The target is a zinc-ribbon domain-containing protein from Slackia, possibly a single domain of it.

Target sequence: MCPRFRFGSKRPDVARQLDPELNGGLRAEDLHAHAGAMVWWRGPCDHVWREKASMRSTRVDDSCPYCKNRKLLRGFIDLATTHPDIAAMWYPRMNKRLKPTGVQAVSRKLAWWRGACGHVYRMTVRDRVRAKPGYCPYCSGRKRPERPTRLD

Starting minibinder sequence: MRVRVEMKRIRDPGGEERLLVNVILISDDGVQMKRIEFTAASIRALLRQLRAYVRKLREFLRERGGELSEEEKEIIRLFIEALEEFIREHEGEQ

Co-folded model of the target and the binder:
């Protein structure tokens, strides 16, 4: 493929938005910028969407469709709205500016949680949503603490 | 645009079988936008989550509808319609 038609060459500014896990390892350097193929994109907001490579390459902004409509995110598809019980497990002291109102249930962002057991642990939002509410990696024996997981 | 609701069984990190529901907005050209995953141990628990979400969507339209375009409101109505159809289809299951 001619280098000028590679997505990674034509739009290096947004090439990282092509999600390799969701696209079977497809790289921006191997994707034709004018391809009609529907592929998965992940924005800086960690939202995912599917869009033709040709449409993505011509669209100027780097934002995802959900961030373009932030009013639709909050109160509609954010974790606090869709999964209030999961959002209640959010541990704000360790999550800095990241809030349950700013993520979707399918987000692969690592977040800090506090279970009823009192442990503070790190899981992706998606894994937390898929796990039973009482699941804790320390109580299950899957992880050993490398540092204190209970805070005063 | 249309909304599709899909259900399957998964195993969670603890090895337990759970139900997973995907709620997917699909554009006229087939682009899948906005995906929500709900999980539960049983269909009854799943339907409770979905009913609660539908109530929140109706509240969102009532309280914030004036801030939305007609297209944005239609998207939310499509979510409500698809979810209510799924709930009706599965009422009475265990």
């Amino acid at each position: 493929m001619c280098p000028r038609f590679r997505f990674g060459s034509k739009r290096p500014d947004v090439a990282r938005q092509l999600d390799p896990e969701l696209n079977g390892g497809l790289r921006a350097e191997d994707l034709h910028a004018h391809a009609g193929a529907m592929v998965w994109w992940r924005g800086p907001c960690d939202h995912v969407w599917r869009e033709k490579a040709s449409m993505r390459s011509t669209r100027v902004d780097d934002s995802c469709p959900y961030c373009k409509n932030r009013k639709l995110l909050r109160g509609f598809i954010d974790l606090a709205t869709t999964h209030p019980d999961i959002a209640a497990m959010w541990y704000p002291r360790m999550n800095k500016r990241l809030k349950p109102t700013g993520v979707q249930a399918v987000s692969r962002k690592l977040a800090w949680w506090r279970g009823a057991c009192g442990h503070v642990y790190r899981m992706t939002v998606r894994d937390r949503v898929r796990a039973k509410p009482g699941y804790c990696p320390y109580c299950s024996g899957r992880k050993r603490p490398e540092r204190p997981t209970r805070l005063d | 645009m249309r909304v599709r609701v899909e259900m399957k069984r998964i195993r969670d990190p603890g090895g337990e079988e759970r139900l997973l529901v995907n709620v997917i907005l699909i554009s006229d050209d087939g682009v899948q936008m906005k995906r929500i995953e709900f999980t539960a141990a049983s269909i009854r628990a799943l339907l409770r989550q979905l009913r609660a979400y539908v109530r929140k969507l109706r509240e969102f339209l009532r309280e914030r509808g004036g801030e939305l375009s007609e297209e944005e409101k239609e998207i939310i109505r499509l979510f409500i319609e698809a979810l209510e159809e799924f709930i009706r289809e599965h009422e009475g299951e265990q």

Nothing here is measured in the lab: every structure and every effect comes from a computer prediction.

The first mutant makes three replacements in the starting binder: p.Gly14Met, p.Gly30Phe and p.Val31Asp. Gly14, in a loop, grazes target Tyr135. On strand 3, Gly30 has no lasting contact and Val31 rests against target Met38 and Arg50. The mutant ranks about level with the start, which remains the parent sequence, the best design so far and the base for further replacements. Met14 packs against target Tyr135 and Ser140, but Phe30 and Asp31 only brush the target around Arg50, and binder Asp12 loses a hydrogen bond. Gains and losses may cancel.

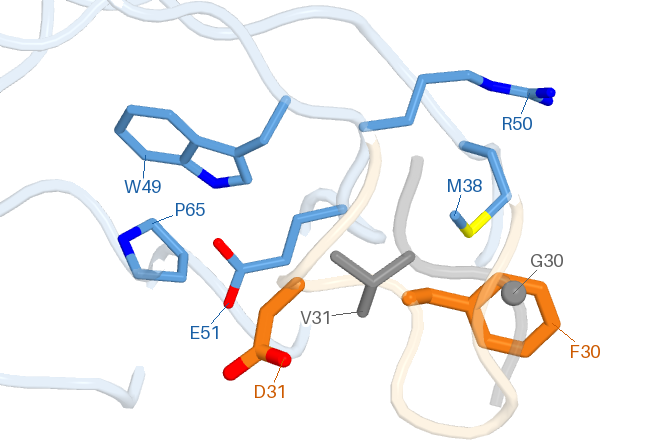
p.Val31Asp and p.Gly30Phe near target Met38, Trp49, Arg50 and Glu51, with old side chains in gray, new ones in orange and target residues in blue. Dashes in these pictures mark polar contacts in a single prediction; a bond that most other predictions lack is treated as absent in the text.

The next mutant combines p.Lys8Arg, p.Lys34Pro and p.Ser42Thr. Lys34 on strand 3 lies against target Ile77, while Lys8 on strand 1 and Ser42 in a loop have no steady partner. Computed binding goes up sharply, and this becomes the parent sequence. The new contacts do not explain the gain: Arg8 sits near the like charge of target Arg130, Pro34 just reaches target Val106, and Thr42 stays clear. No single replacement can be credited.

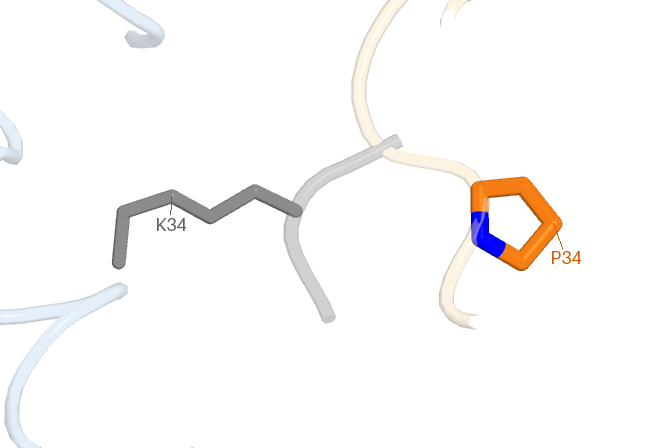
p.Lys34Pro, with no target residue close enough to be drawn.

In p.Arg18His, the residue replaced is a strand 2 arginine that hydrogen-bonds to the backbone of target Arg130 and packs against target Ala131 and Lys132. The mutant scores below the parent sequence and is dropped. His18 makes only glancing contact with target Arg130, and binder Asp12 loses its hold on target Ala131 and Lys132. Histidine is probably too short to reach the backbone as arginine does.

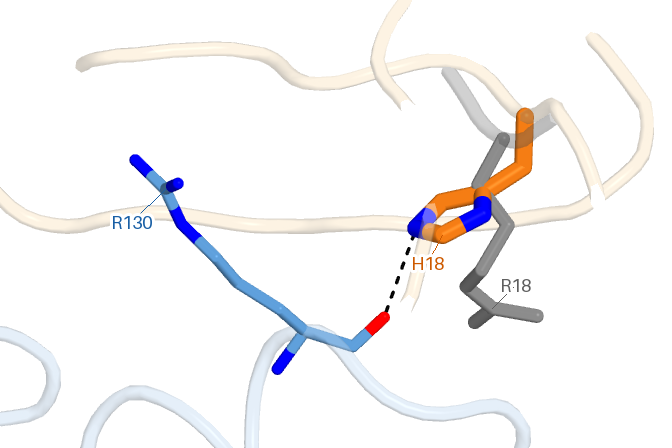
p.Arg18His beside target Arg130.

Another mutant pairs p.Arg18Asp, at the same position, with p.Thr39Phe. Thr39 on strand 3 hydrogen-bonds to the backbone of target Val129 and leans on target Arg130. Computed binding is essentially unchanged, so the parent sequence stays. The binder shifts, Asp18 has no steady contact, and Phe39 packs against target Val129 and Arg130. The ring or the new position may make up for the missing arginine, though the pair cannot be separated.

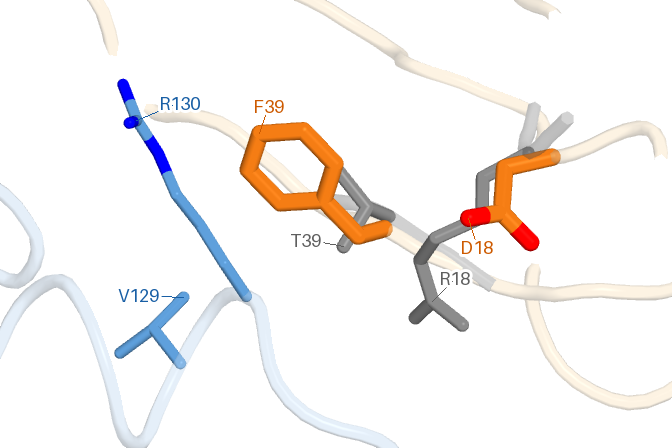
p.Arg18Asp and p.Thr39Phe with target Val129 and Arg130.

The replacement p.Glu37Trp alters a strand 3 residue that forms a salt bridge with target Arg130, packs against target Val106 and hydrogen-bonds through its backbone to target His83. It is disfavored by the calculation and is not kept. Trp37 retains the backbone bond and the Val106 contact and lies against target Arg126 and Arg130. That packing apparently does not repay the loss of a negative charge in this positive patch.

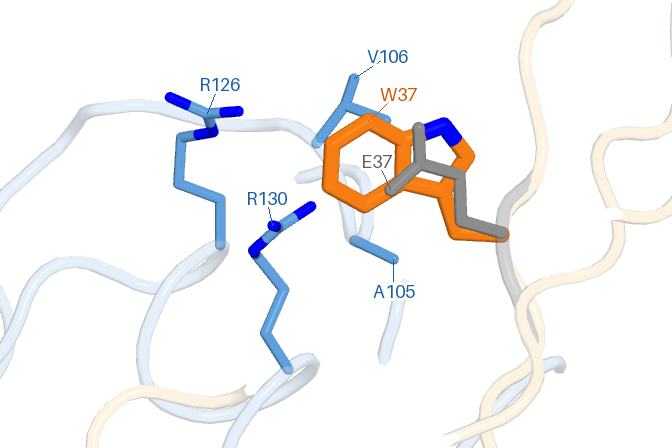
p.Glu37Trp among target Ala105, Val106, Arg126 and Arg130.

With p.Glu37Leu, the same salt-bridging glutamate gives way to an aliphatic side chain. This is expected to reduce affinity greatly, and Glu37 stays. Leu37 still bonds to target His83 and touches target Val106, but has no contact with Arg130. Both replacements point to the value of the salt bridge, and tryptophan may suffer less because its ring can at least pack against the arginines.

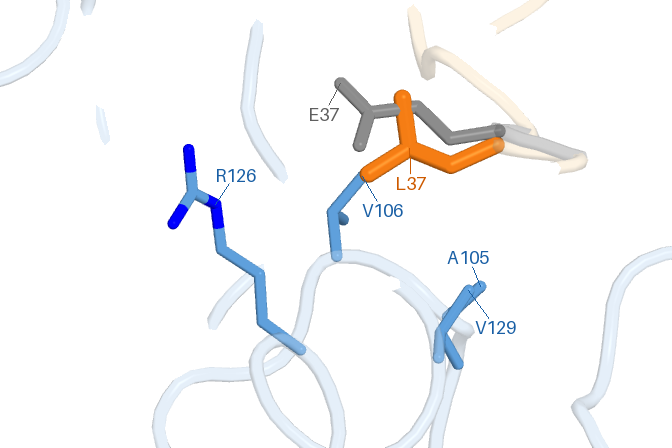
p.Glu37Leu among target Ala105, Val106, Arg126 and Val129.

The mutant p.Arg18Glu reverses the charge of the arginine that reaches the backbone of target Arg130. It ranks far worse than the parent sequence and is discarded. The prediction yields no reliable binding arrangement, so there are no new contacts to read. Losing the backbone hydrogen bond is a plausible cause, although the level result for Asp18 with Phe39 shows that an acid here can be tolerated in another context.

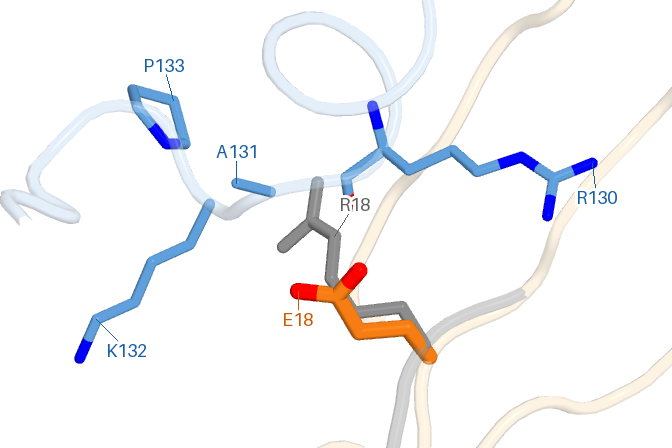
p.Arg18Glu laid onto the parent sequence's pose, near target Arg130, Ala131, Lys132 and Pro133.

On strand 3, p.Ile36Val trims a side chain that packs against target Ile77 and Thr82. The calculation has no clear preference, and Ile36 is retained. Val36 touches the same two residues, which suggests that either branched hydrophobic side chain covers this spot adequately.

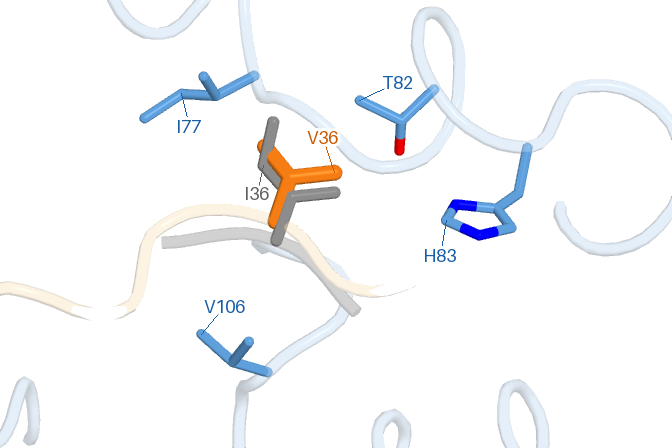
p.Ile36Val with target Ile77, Thr82, His83 and Val106.

The replacements p.Leu20Arg and p.Phe79Trp come together. Leu20 on strand 2 rests against target Arg130, and Phe79 on helix 2 against target Phe76 and Ile77. Computed binding goes down steeply, and neither is carried forward. Trp79 keeps the same partners. Arg20 still packs against target Arg130 but brings a positive charge next to it, while binder Ile10 and Asp12 lose packing nearby. Repulsion is one possible cause and the bulkier ring is another.

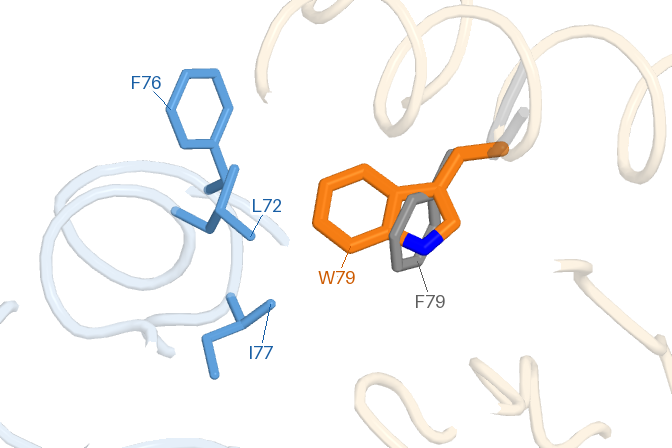
p.Phe79Trp against target Leu72, Phe76 and Ile77.

Two neighbors on strand 3 change in p.Met33Ile and p.Pro34Glu. Met33 has no persistent contact, and Pro34 only skims target Val106. The mutant scores about the same as the parent sequence, which is left in place. Ile33 meets target Asn69, and Glu34 forms a salt bridge with target Arg70 and packs against target Leu73 and Ile77. These additions bring no net benefit, perhaps partly because binder Arg35 now lies near the like charge of target Arg130.

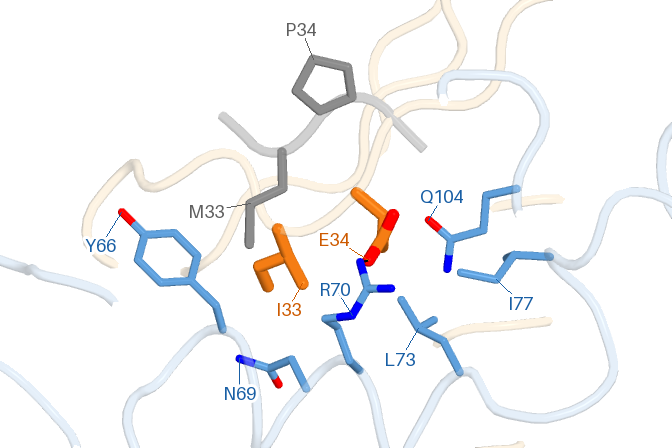
p.Pro34Glu and p.Met33Ile near target Asn69, Arg70, Leu73 and Ile77.

The helices are altered by p.Tyr53Trp, p.Leu57Trp and p.Ile76Met. Tyr53 on helix 1 hydrogen-bonds to the backbone of target Phe76 and touches target Thr82. Leu57 on the same helix and Ile76 on helix 2 both pack against target Phe76. The combination is strongly disfavored by the calculation and is set aside. The packing partners stay the same, but Trp53 lacks the tyrosine's hydrogen bond. That loss, or crowding from two tryptophans, could account for the drop, and a part for Met76 cannot be excluded.

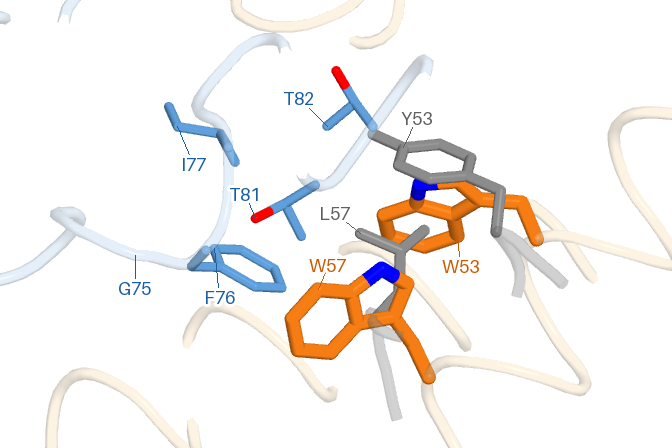
p.Tyr53Trp and p.Leu57Trp facing target Gly75, Phe76, Ile77, Thr81 and Thr82.

Next come p.Arg35Met and p.Ile76Val. Arg35 on strand 3 is in faint contact with target Ile77, Gln104 and Val106, and binder Ile76 sits against target Phe76. The pair is expected to enhance affinity, and both enter the parent sequence. Met35 packs against target Arg70 and Val76 still meets target Phe76, which now touches binder Leu68 and no longer binder Phe79. Removing a positive charge from an arginine-rich surface may help, as may the smaller valine, but neither is tested alone.

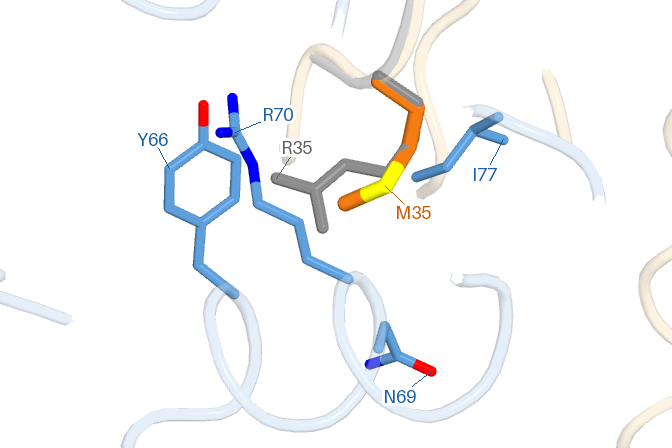
p.Arg35Met near target Tyr66, Asn69, Arg70 and Ile77.

On helix 1, p.Lys56Arg replaces a lysine that hydrogen-bonds to the backbone of target Thr81. The mutant ranks better and becomes the parent sequence. Arg56 bonds to the backbones of both target Thr81 and Thr82 and packs against target Pro84. Its broad guanidinium group can bridge neighboring carbonyls more readily than a lysine amine, which likely contributes. Contacts also change farther away, where binder Gln32 gains a backbone-to-backbone hydrogen bond with target Arg50.

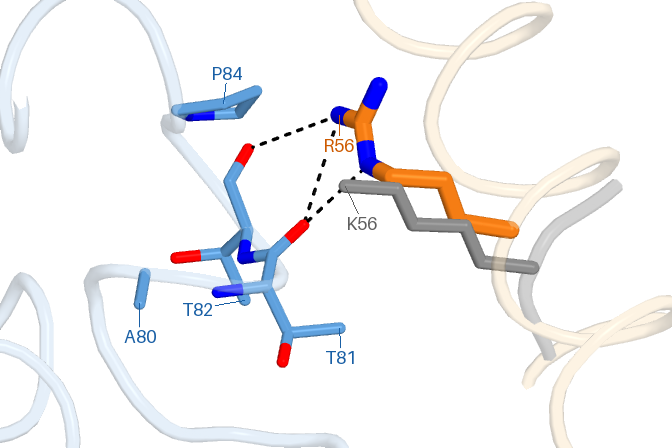
p.Lys56Arg with target Ala80, Thr81, Thr82 and Pro84.

The replacement p.Pro34Leu removes a proline that, in the current parent sequence, packs against target Trp40 and hydrogen-bonds through its backbone to target Tyr66. Computed binding goes down, so Pro34 stays. Leu34 instead forms a backbone bond with target Val48 and packs against target Val48 and Val106, while binder Gln32 loses a hydrogen bond to target Arg50. Proline seems to suit this arrangement of the strand, although glutamate, together with Ile33, is tolerated in the earlier one.

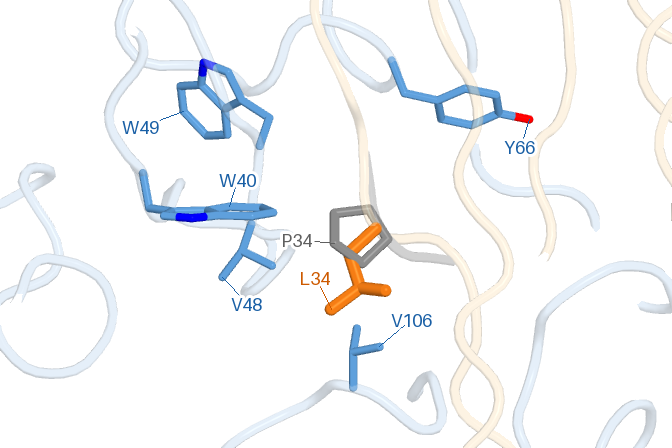
p.Pro34Leu among target Trp40, Val48, Trp49, Tyr66 and Val106.

A further mutant carries p.Asp12Trp and p.Gln49Asn. Asp12 on strand 1 packs against target Ala131 and hydrogen-bonds to the backbone of target Lys132, while Gln49 on helix 1 lightly touches target His83. It scores far below the parent sequence and is not adopted. The binder moves, Trp12 lies against target Lys132 and Pro133 without the hydrogen bond, and Asn49 grazes target Thr81 and Pro84. Binder Pro13 also loses its packing against target Met123, Asp127 and Arg130. The large ring may dislodge this loop, though Asn49 could share responsibility.

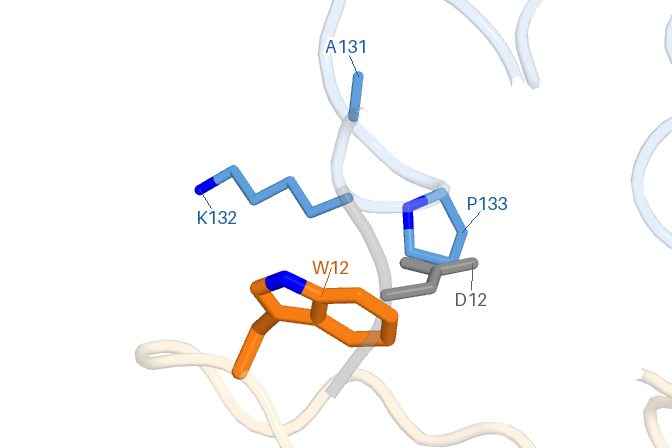
p.Asp12Trp beside target Ala131, Lys132 and Pro133.

The best design overall carries p.Lys8Arg, p.Lys34Pro, p.Arg35Met, p.Ser42Thr, p.Lys56Arg and p.Ile76Val. It ranks far better than the start, and its interface is predicted with confidence.

Final sequence: MRVRVEMRRIRDPGGEERLLVNVILISDDGVQMPMIEFTAATIRALLRQLRAYVRRLREFLRERGGELSEEEKEIVRLFIEALEEFIREHEGEQ

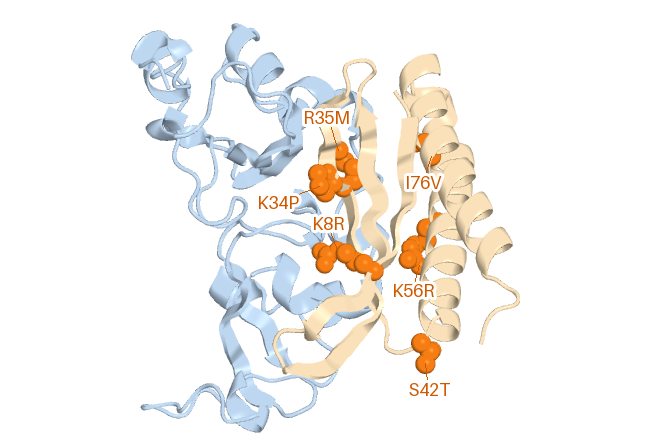
The final complex, with the target in pale blue, the binder in pale orange and the side chains that differ from the start as orange spheres.

Around target Arg130, the predictions favor an acid at binder position 37 for the salt bridge, with Ile10 and Leu20 supplying nonpolar packing. They also favor side chains that hydrogen-bond to the target's backbone: Arg18 to target Arg130, Arg56 to target Thr81 and Thr82 and, on less direct evidence, Asp12 to target Lys132 and Tyr53 to target Phe76. Target Phe76 is covered by moderately sized hydrophobic residues at binder positions 57, 60, 75, 76 and 79. On strand 3, the preferred design has proline at 34, uncharged methionine at 35 and isoleucine at 36, where valine does about as well.

The calculation argues against hydrophobic replacements of Glu37, against histidine or glutamate alone at 18, and against leucine at 34. Arginine at 20 and tryptophan at 12, 53, 57 or 79 also call for caution, though each appears only alongside other replacements in a strongly disfavored mutant.